Substitutions in a minibinder against a bacterial AAA+ ATPase domain-containing protein

Target sequence: MKNLNILITGSPGTGKTTLVRSLCHSLKDFNPAGFYTQEIREKGKRLGFELVSLDGPGMILAHTDLPGDFQVGRYGVDVSGFDRFLKRLRLDNTQTGLIVIDEIGKMECFSDNFAALVYTALDSPIPVLATVAAKGGGLITAVKKRPDVEVVELTLHNRNELAPELERRIRNFLS

Starting binder sequence: MEEIDVSKMTISQFVAFLRAGRELTKKNVFAQYYPPDRYSGNYLKYVKIEYDGKEITLQEFVNKILELRKQ

Modelled complex:
Amino acid sequence: MKNLNILITGSPGTGKTTLVRSLCHSLKDFNPAGFYTQEIREKGKRLGFELVSLDGPGMILAHTDLPGDFQVGRYGVDVSGFDRFLKRLRLDNTQTGLIVIDEIGKMECFSDNFAALVYTALDSPIPVLATVAAKGGGLITAVKKRPDVEVVELTLHNRNELAPELERRIRNFLS
Amino acid sequence: MEEIDVSKMTISQFVAFLRAGRELTKKNVFAQYYPPDRYSGNYLKYVKIEYDGKEITLQEFVNKILELRKQ
């Protein structure tokens, strides 16, 4: 089966989300669907993380004050809210030409529904552009080991060249 | 009676109200943002709350929680 699954890794602060958003903009004609992650900051302090759907809706994934059954560091993770968010994404819409997942990370991996969504996306003929945590077990390790997945490291040295290269590869696949 | 203007609410206050709502009502409370510009402004103007299977505004949700605290 022919797939294109690109997982971007790299240290925090290298610009993985910026790269993903740039590619979503340049590939907008292929109707990218999915989400990306942003930090929640108040008065210079990082207090949590929010998800932003490419369709517009967002949610607070994690926050220092968020009640929840799950914790990563000082952040409570709203896994039930995340499950609701995932149901509304509509990644398998017939118009979708690119699936975007930012990030396959520790917080997201609390959701079995997310794990199932990721495997379904990677198995599909729709190209996947995702970011993946540099460290972690379970799903994070499993997706990196798949033979149909290409892991690409974003560094400060390649960040200006990587976006146009990945755009070209995705366009060639979709043509 | 407490009055809280959601247009001046911080994200930390919003998260506290989500917590209070879930604790006081024992129901799923879910918030989604629909902002035209979520990076530059007050996200909370554009929040919709799903409460007890129904969509309500953030102001309605906050008012409901404040009312429940009085009981």

All structures and binding outcomes here are computed predictions, and none comes from an experiment.

1. N28D/A31S puts a negative charge in a binder loop and a hydroxyl on its first strand. The starting design has no reliable placement on the target, so neither Asn28 nor Ala31 has known partners. Predicted binding is essentially unchanged. The variant is not reliably placed either, and the starting design remains the running best.

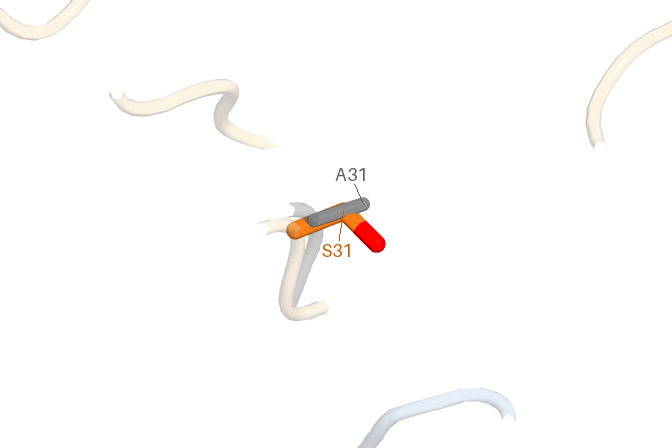
A31S, with no target residue near enough to draw; close-ups show the old side chain in gray, the new one in orange and target residues in blue. Each close-up shows one of several predicted models, with close polar atoms joined by dashes; the text goes by what most predictions agree on, which may be fewer bonds.

2. L18I/Q32R changes the branching of Leu18 in the binder's first helix and replaces Gln32, on the first strand, with a positive residue. Neither has established contacts. The pair is predicted to diminish binding and is dropped. With the placement still uncertain, neither substitution can be singled out.

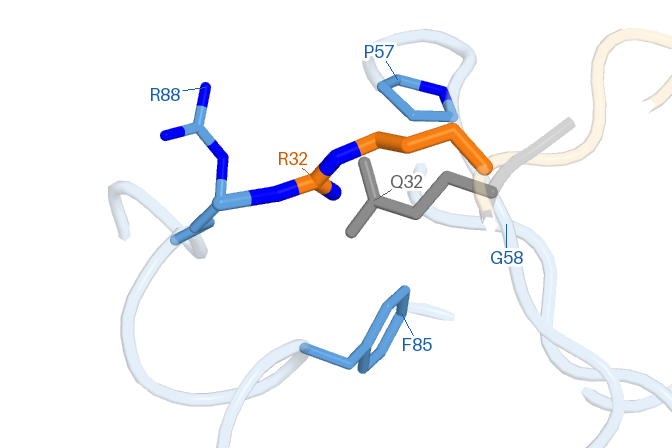
Q32R with target Pro57, Gly58, Phe85 and Arg88.

3. I11A/E50V shrinks binder Ile11 in the first helix and removes the charge of binder Glu50 on the second strand, both without known partners. Expected affinity falls. The variant gives up hydrophobic surface and an acid together, and there is no dependable model of the complex to show which matters.

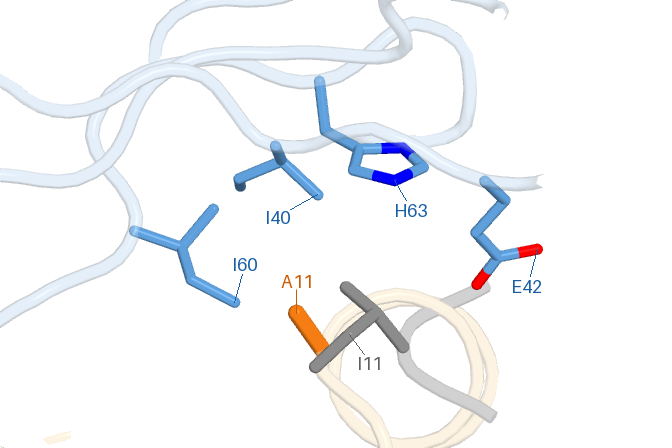
I11A with target Ile40, Glu42, Ile60 and His63.

4. Y39H swaps binder Tyr39, a loop residue with no assigned contacts, for a smaller, more polar ring. This makes little difference to predicted binding. The binder still lacks a convincing position, and Tyr39 stays.

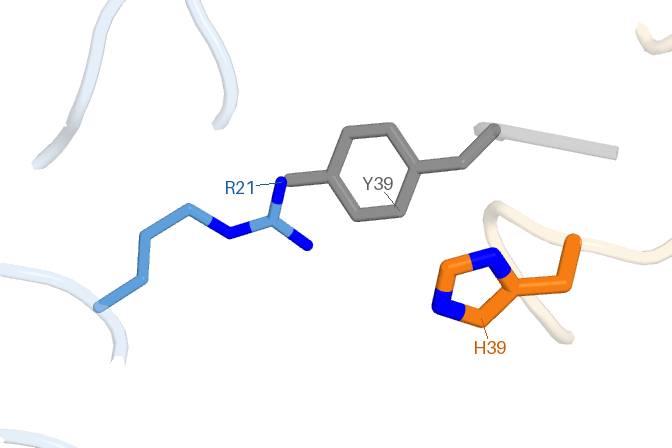
Y39H near target Arg21, with the old binder superimposed on the new pose.

5. I11M replaces the branched binder Ile11, whose partners are unknown, with a longer, flexible hydrophobic chain. Expected affinity holds about level. Methionine does not settle the binder onto the target and is not kept.

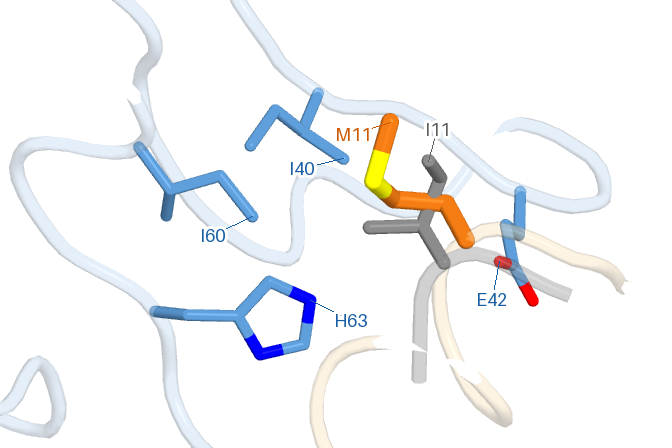
I11M with target Ile40, Glu42, Ile60 and His63.

6. S12D adds a negative charge in the binder's first helix, where Ser12 has no established contacts. It is predicted to diminish binding. Repulsion from a target acid is possible, but the pose is too uncertain to confirm it.

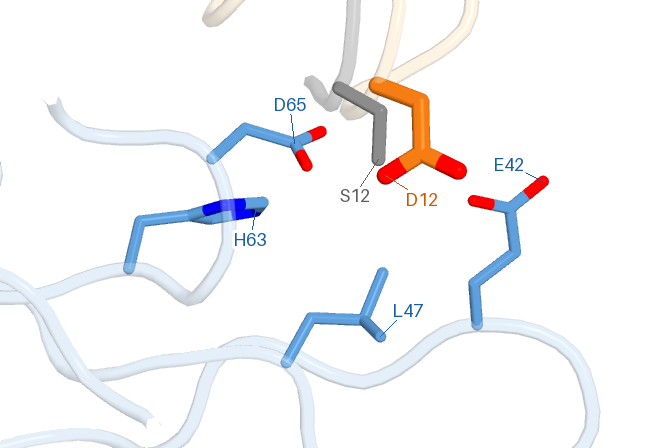
S12D with target Glu42, Leu47, His63 and Asp65.

7. E50P puts proline into the binder's second strand in place of Glu50, which has no known partner. The substitution is expected to reduce affinity, and the placement stays unreliable. Proline removes both the charge and a backbone hydrogen-bond donor, so either a lost attraction or a disturbed strand could be responsible.

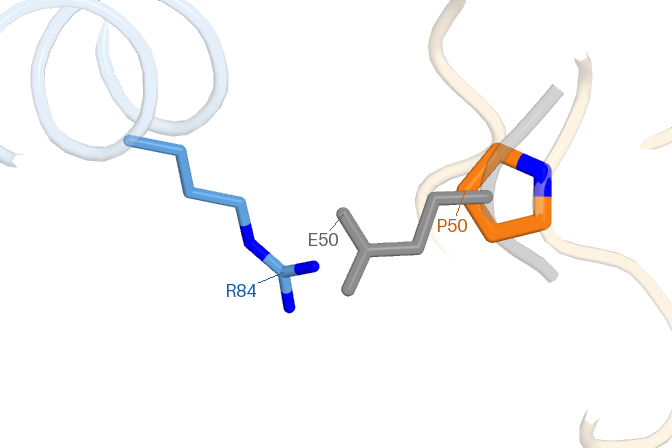
E50P with target Arg84.

8. Y34W/R38Y enlarges the ring at binder Tyr34 and exchanges the charge of binder Arg38 for another ring. Both are loop residues without defined contacts. Predicted binding barely moves. No trustworthy pose emerges, and the starting design is still the running best.

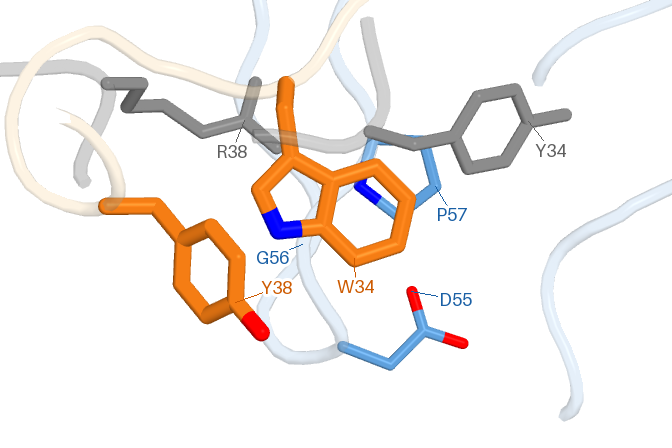
Y34W/R38Y with target Asp55, Gly56 and Pro57, the old binder superimposed on the new pose.

9. I11Y/Y34W places larger aromatic side chains at binder Ile11 in the first helix and Tyr34 in a loop, neither of which has assigned partners. The pair is predicted to boost binding and becomes the running best. The binder now takes a defined position, with Tyr11 against target Ile40 and Trp34 lying over the target loop of Asp55, Gly56 and Pro57. Broad rings suit an exposed aliphatic side chain and a glycine-proline surface, so they plausibly anchor separate parts of the interface. Trp34 brought no gain alongside R38Y, but Tyr11 is never tested alone, so the credit goes to the pair.

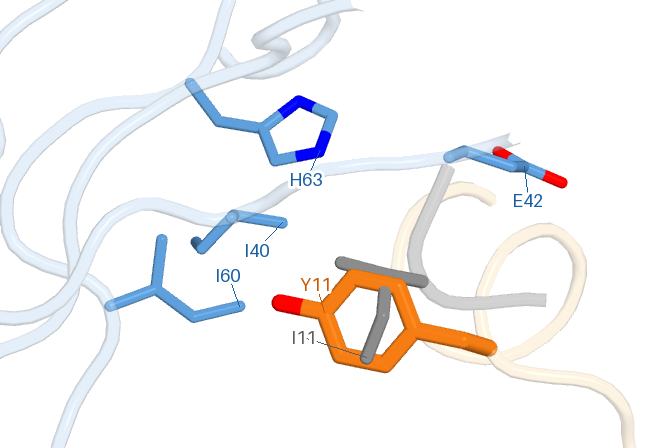
I11Y with target Ile40, Glu42, Ile60 and His63.

10. S12A/R22Q alters two residues in the binder's first helix. In the running best, Ser12 hydrogen-bonds to target Glu42 and Arg22 forms a salt bridge with target Asp78. Expected affinity drops, so both original residues stay. Ala12 has no persistent contact, Gln22 keeps only a neutral hydrogen bond to Asp78, and binder Glu55 loses its salt bridge to target Arg88. These target acids appear to favor a hydroxyl and a positive charge, though the two effects cannot be separated. A nearby Glu42 would also fit the earlier result with S12D.

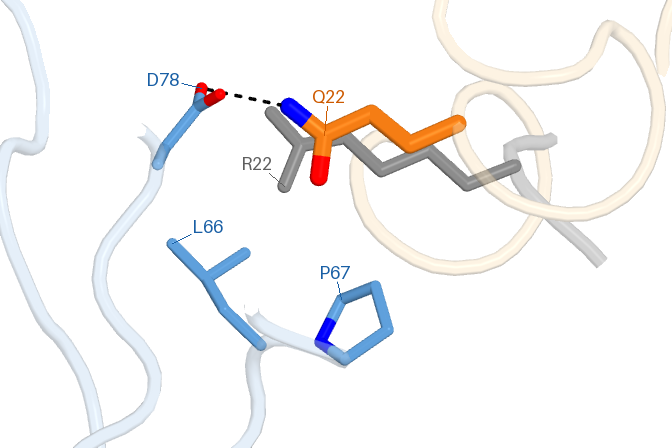
R22Q with target Leu66, Pro67 and Asp78.

11. Q32R returns, this time alone and on the running best. Binder Gln32 rests against target Pro57 and Arg88 and hydrogen-bonds to the latter. Arginine is predicted to diminish binding sharply. The binder loses its defined position, probably because a hydrogen-bond partner of Arg88 has become a long side chain of the same charge.

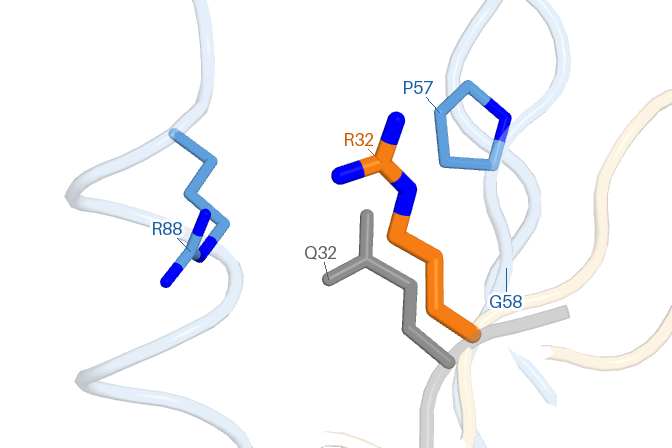
Q32R with target Pro57, Gly58 and Arg88.

12. A31R/E50N changes two of the binder's strands. Ala31 only grazes target Gly58 and Met59, while binder Glu50 lies along target Arg84 and forms salt bridges with it and Arg88. A large reduction in affinity is expected. No reliable pose survives. Arginine may be too bulky for the space beside the target strand, and asparagine cannot offset the target's positive charges, so either could account for the loss.

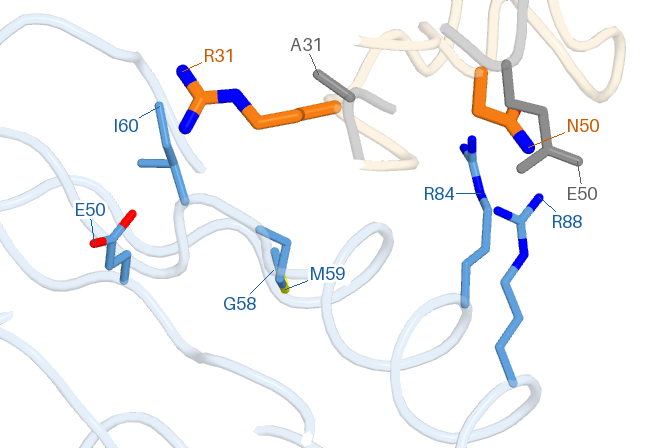
A31R/E50N with target Glu50, Gly58, Met59, Ile60, Arg84 and Arg88, the variant superimposed on the earlier design's pose.

13. R38E/E50D reverses the charge of binder Arg38, which forms a salt bridge with the target's Glu50. It also shortens the binder's own Glu50, the partner of target Arg84 and Arg88. Predicted binding is about the same, and the running best stands. Glu38 makes no lasting contact, and Asp50 pairs only with Arg84. The pose shifts: binder Phe14 meets target Ile60, Phe30 moves from target Met59 to Ser80, and the Ser12 backbone bonds to target Glu42, while binder Tyr33 and Pro35 lose packing. The gains may offset the losses. The Arg38 salt bridge looks dispensable, and a shorter acid at binder position 50 is tolerated in this setting.

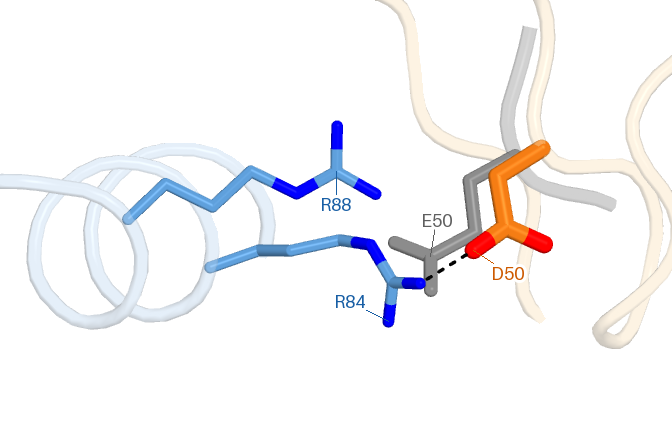
E50D with target Arg84 and Arg88.

14. Y33N puts a small amide in place of a ring on the binder's first strand. Tyr33 covers target Glu50, Gly58, Met59 and Ile60, hydrogen-bonds to that glutamate, and pairs backbone to backbone with Gly58. The substitution is expected to reduce affinity greatly, and the binder can no longer be placed reliably. Asparagine could make the same backbone bond in principle, so the likely cause is the loss of the ring and its far-reaching hydroxyl, which may hold the two strands together.

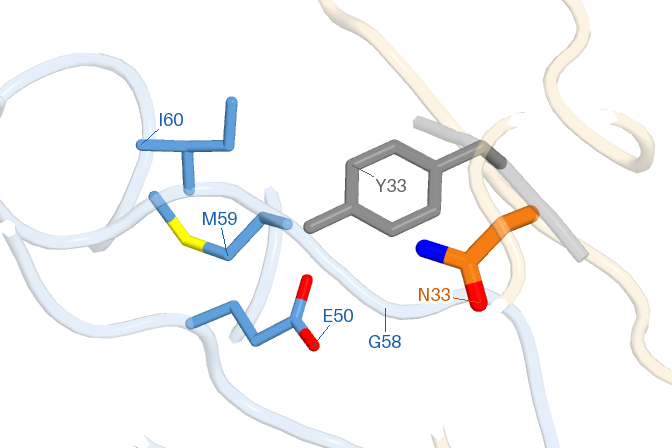
Y33N with target Glu50, Gly58, Met59 and Ile60.

15. V15P/E50D replaces binder Val15, which sits against target His63 and Leu66, and again shortens the binder acid that pairs with target Arg84 and Arg88. Predicted binding falls steeply, and the defined pose is lost. Since E50D was tolerated alongside R38E, proline is the likelier cause, although it is not isolated. It could distort the first helix, which also carries Tyr11, Ser12 and Arg22.

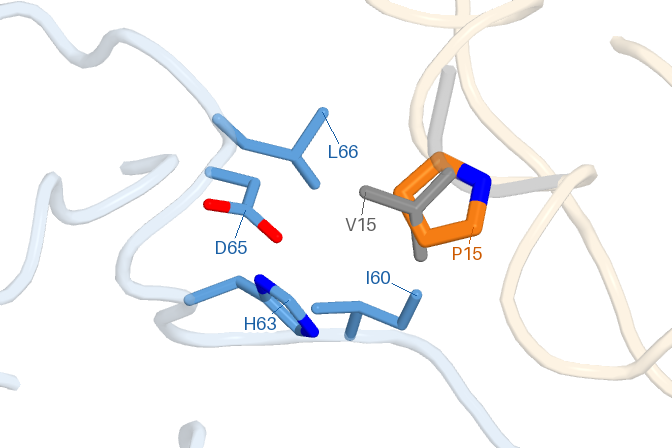
V15P with target Ile60, His63, Asp65 and Leu66, the variant superimposed on the earlier design's pose.

16. F14L trades a ring for a smaller aliphatic side chain in the binder's first helix, where Phe14 makes only glancing contact with target Ile60. It is expected to enhance affinity and joins the running best. Leu14 nestles against Ile60 and the pose shifts. The backbones of binder Tyr11 and Ser12 now hydrogen-bond to target Glu42, and Tyr11 also reaches target Glu50. Meanwhile, binder Phe30, Pro35 and Glu55 lose their contacts with target Met59, Val52 and Arg88, respectively. Leucine probably lets the helix seat better as a whole, since Phe14 also reached Ile60 in variant 13 without a net gain.

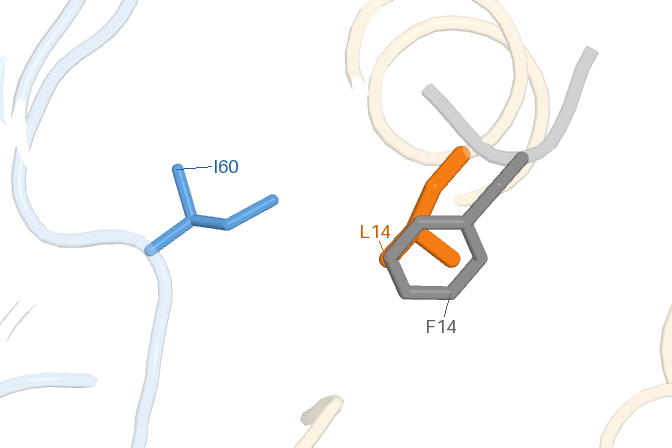
F14L with target Ile60.

17. Q32L makes binder Gln32 hydrophobic, removing the amide that sits by target Pro57 and hydrogen-bonds to target Arg88. Leucine is predicted to boost binding and is carried forward. It turns out to contact target Phe85 instead. Covering that ring with a nonpolar side chain seems to be worth more than the hydrogen bond, which has to compete with water.

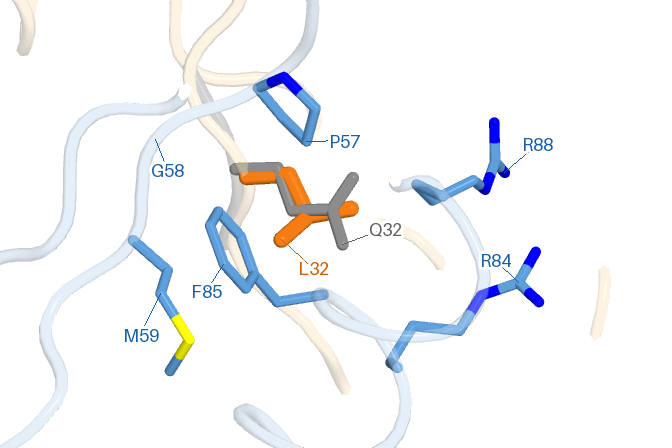
Q32L with target Pro57, Gly58, Met59, Arg84, Phe85 and Arg88.

18. N28D/L32R adds an acid at binder Asn28, a loop residue with no persistent target contact, and puts arginine in place of Leu32, which touches target Phe85. Expected affinity is much lower, and the pair is dropped. Asp28 gains a salt bridge to target Arg84, but Arg32 leaves Phe85 for Pro57 and Arg88, bringing like charges together. Binder Ser12, Val15 and Phe30 also lose contacts with target His63, Ile60 and Ser80, respectively. Arg32 is the likelier cause, given its effect alone in variant 11, and the value of Asp28 remains unknown.

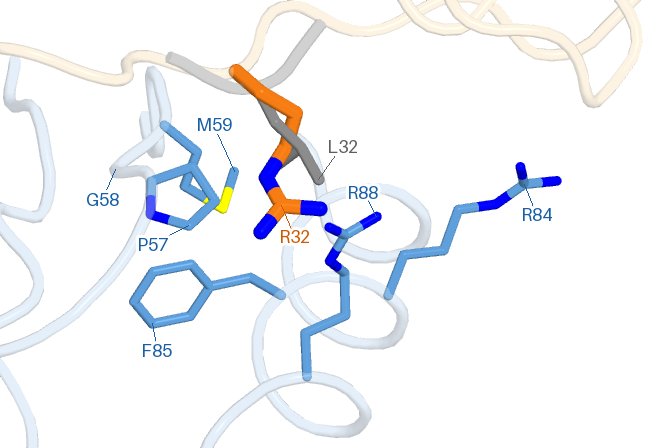
L32R with target Pro57, Gly58, Met59, Arg84, Phe85 and Arg88.

The best design overall is variant 17, carrying I11Y/F14L/Q32L/Y34W. It has a well-defined modelled interface and is predicted to bind far better than the starting design.

Final binder sequence: MEEIDVSKMTYSQLVAFLRAGRELTKKNVFALYWPPDRYSGNYLKYVKIEYDGKEITLQEFVNKILELRKQ

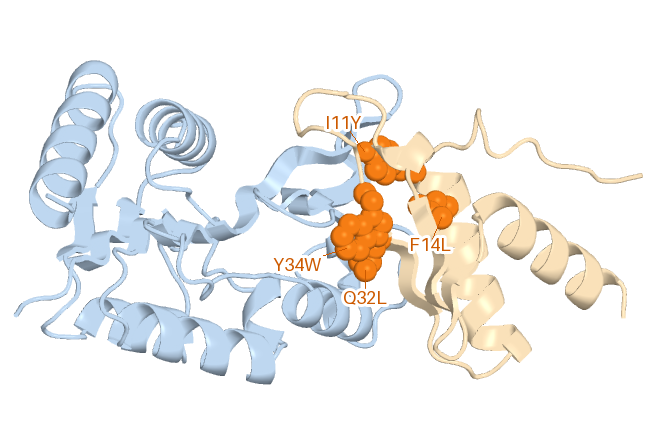
The final complex, with the target in pale blue, the binder in pale orange and the side chains that differ from the start as orange spheres.

The predictions favor a binder whose first helix covers the target's hydrophobic residues around Ile60. That means tyrosine at position 11 against target Ile40 and Ile60, with a hydrogen bond to target Glu50, leucine at 14 against Ile60, and valine at 15 reaching Ile60, His63 and Leu66. Polar partners complete this side: binder Ser12 for target Glu42 and His63, Arg19 for the backbone of target Asp65, and Arg22 for target Asp78.

On the first strand and the loop after it, the predictions favor leucine at 32 for target Phe85, tyrosine at 33 along target Gly58 to Ile60, and tryptophan at 34 over target Gly56, Pro57 and Arg88. Binder Phe30 and Tyr43 add packing but are never varied. An acid at binder position 50 suits target Arg84 and Arg88.

The clearest things to avoid are arginine at binder position 32, asparagine in place of Tyr33, aspartate at 12 and proline at 50. Proline at 15, arginine at 31, neutral replacements at 22 or 50 and alanine at 11 or 12 also look unfavorable, though that evidence comes from paired substitutions.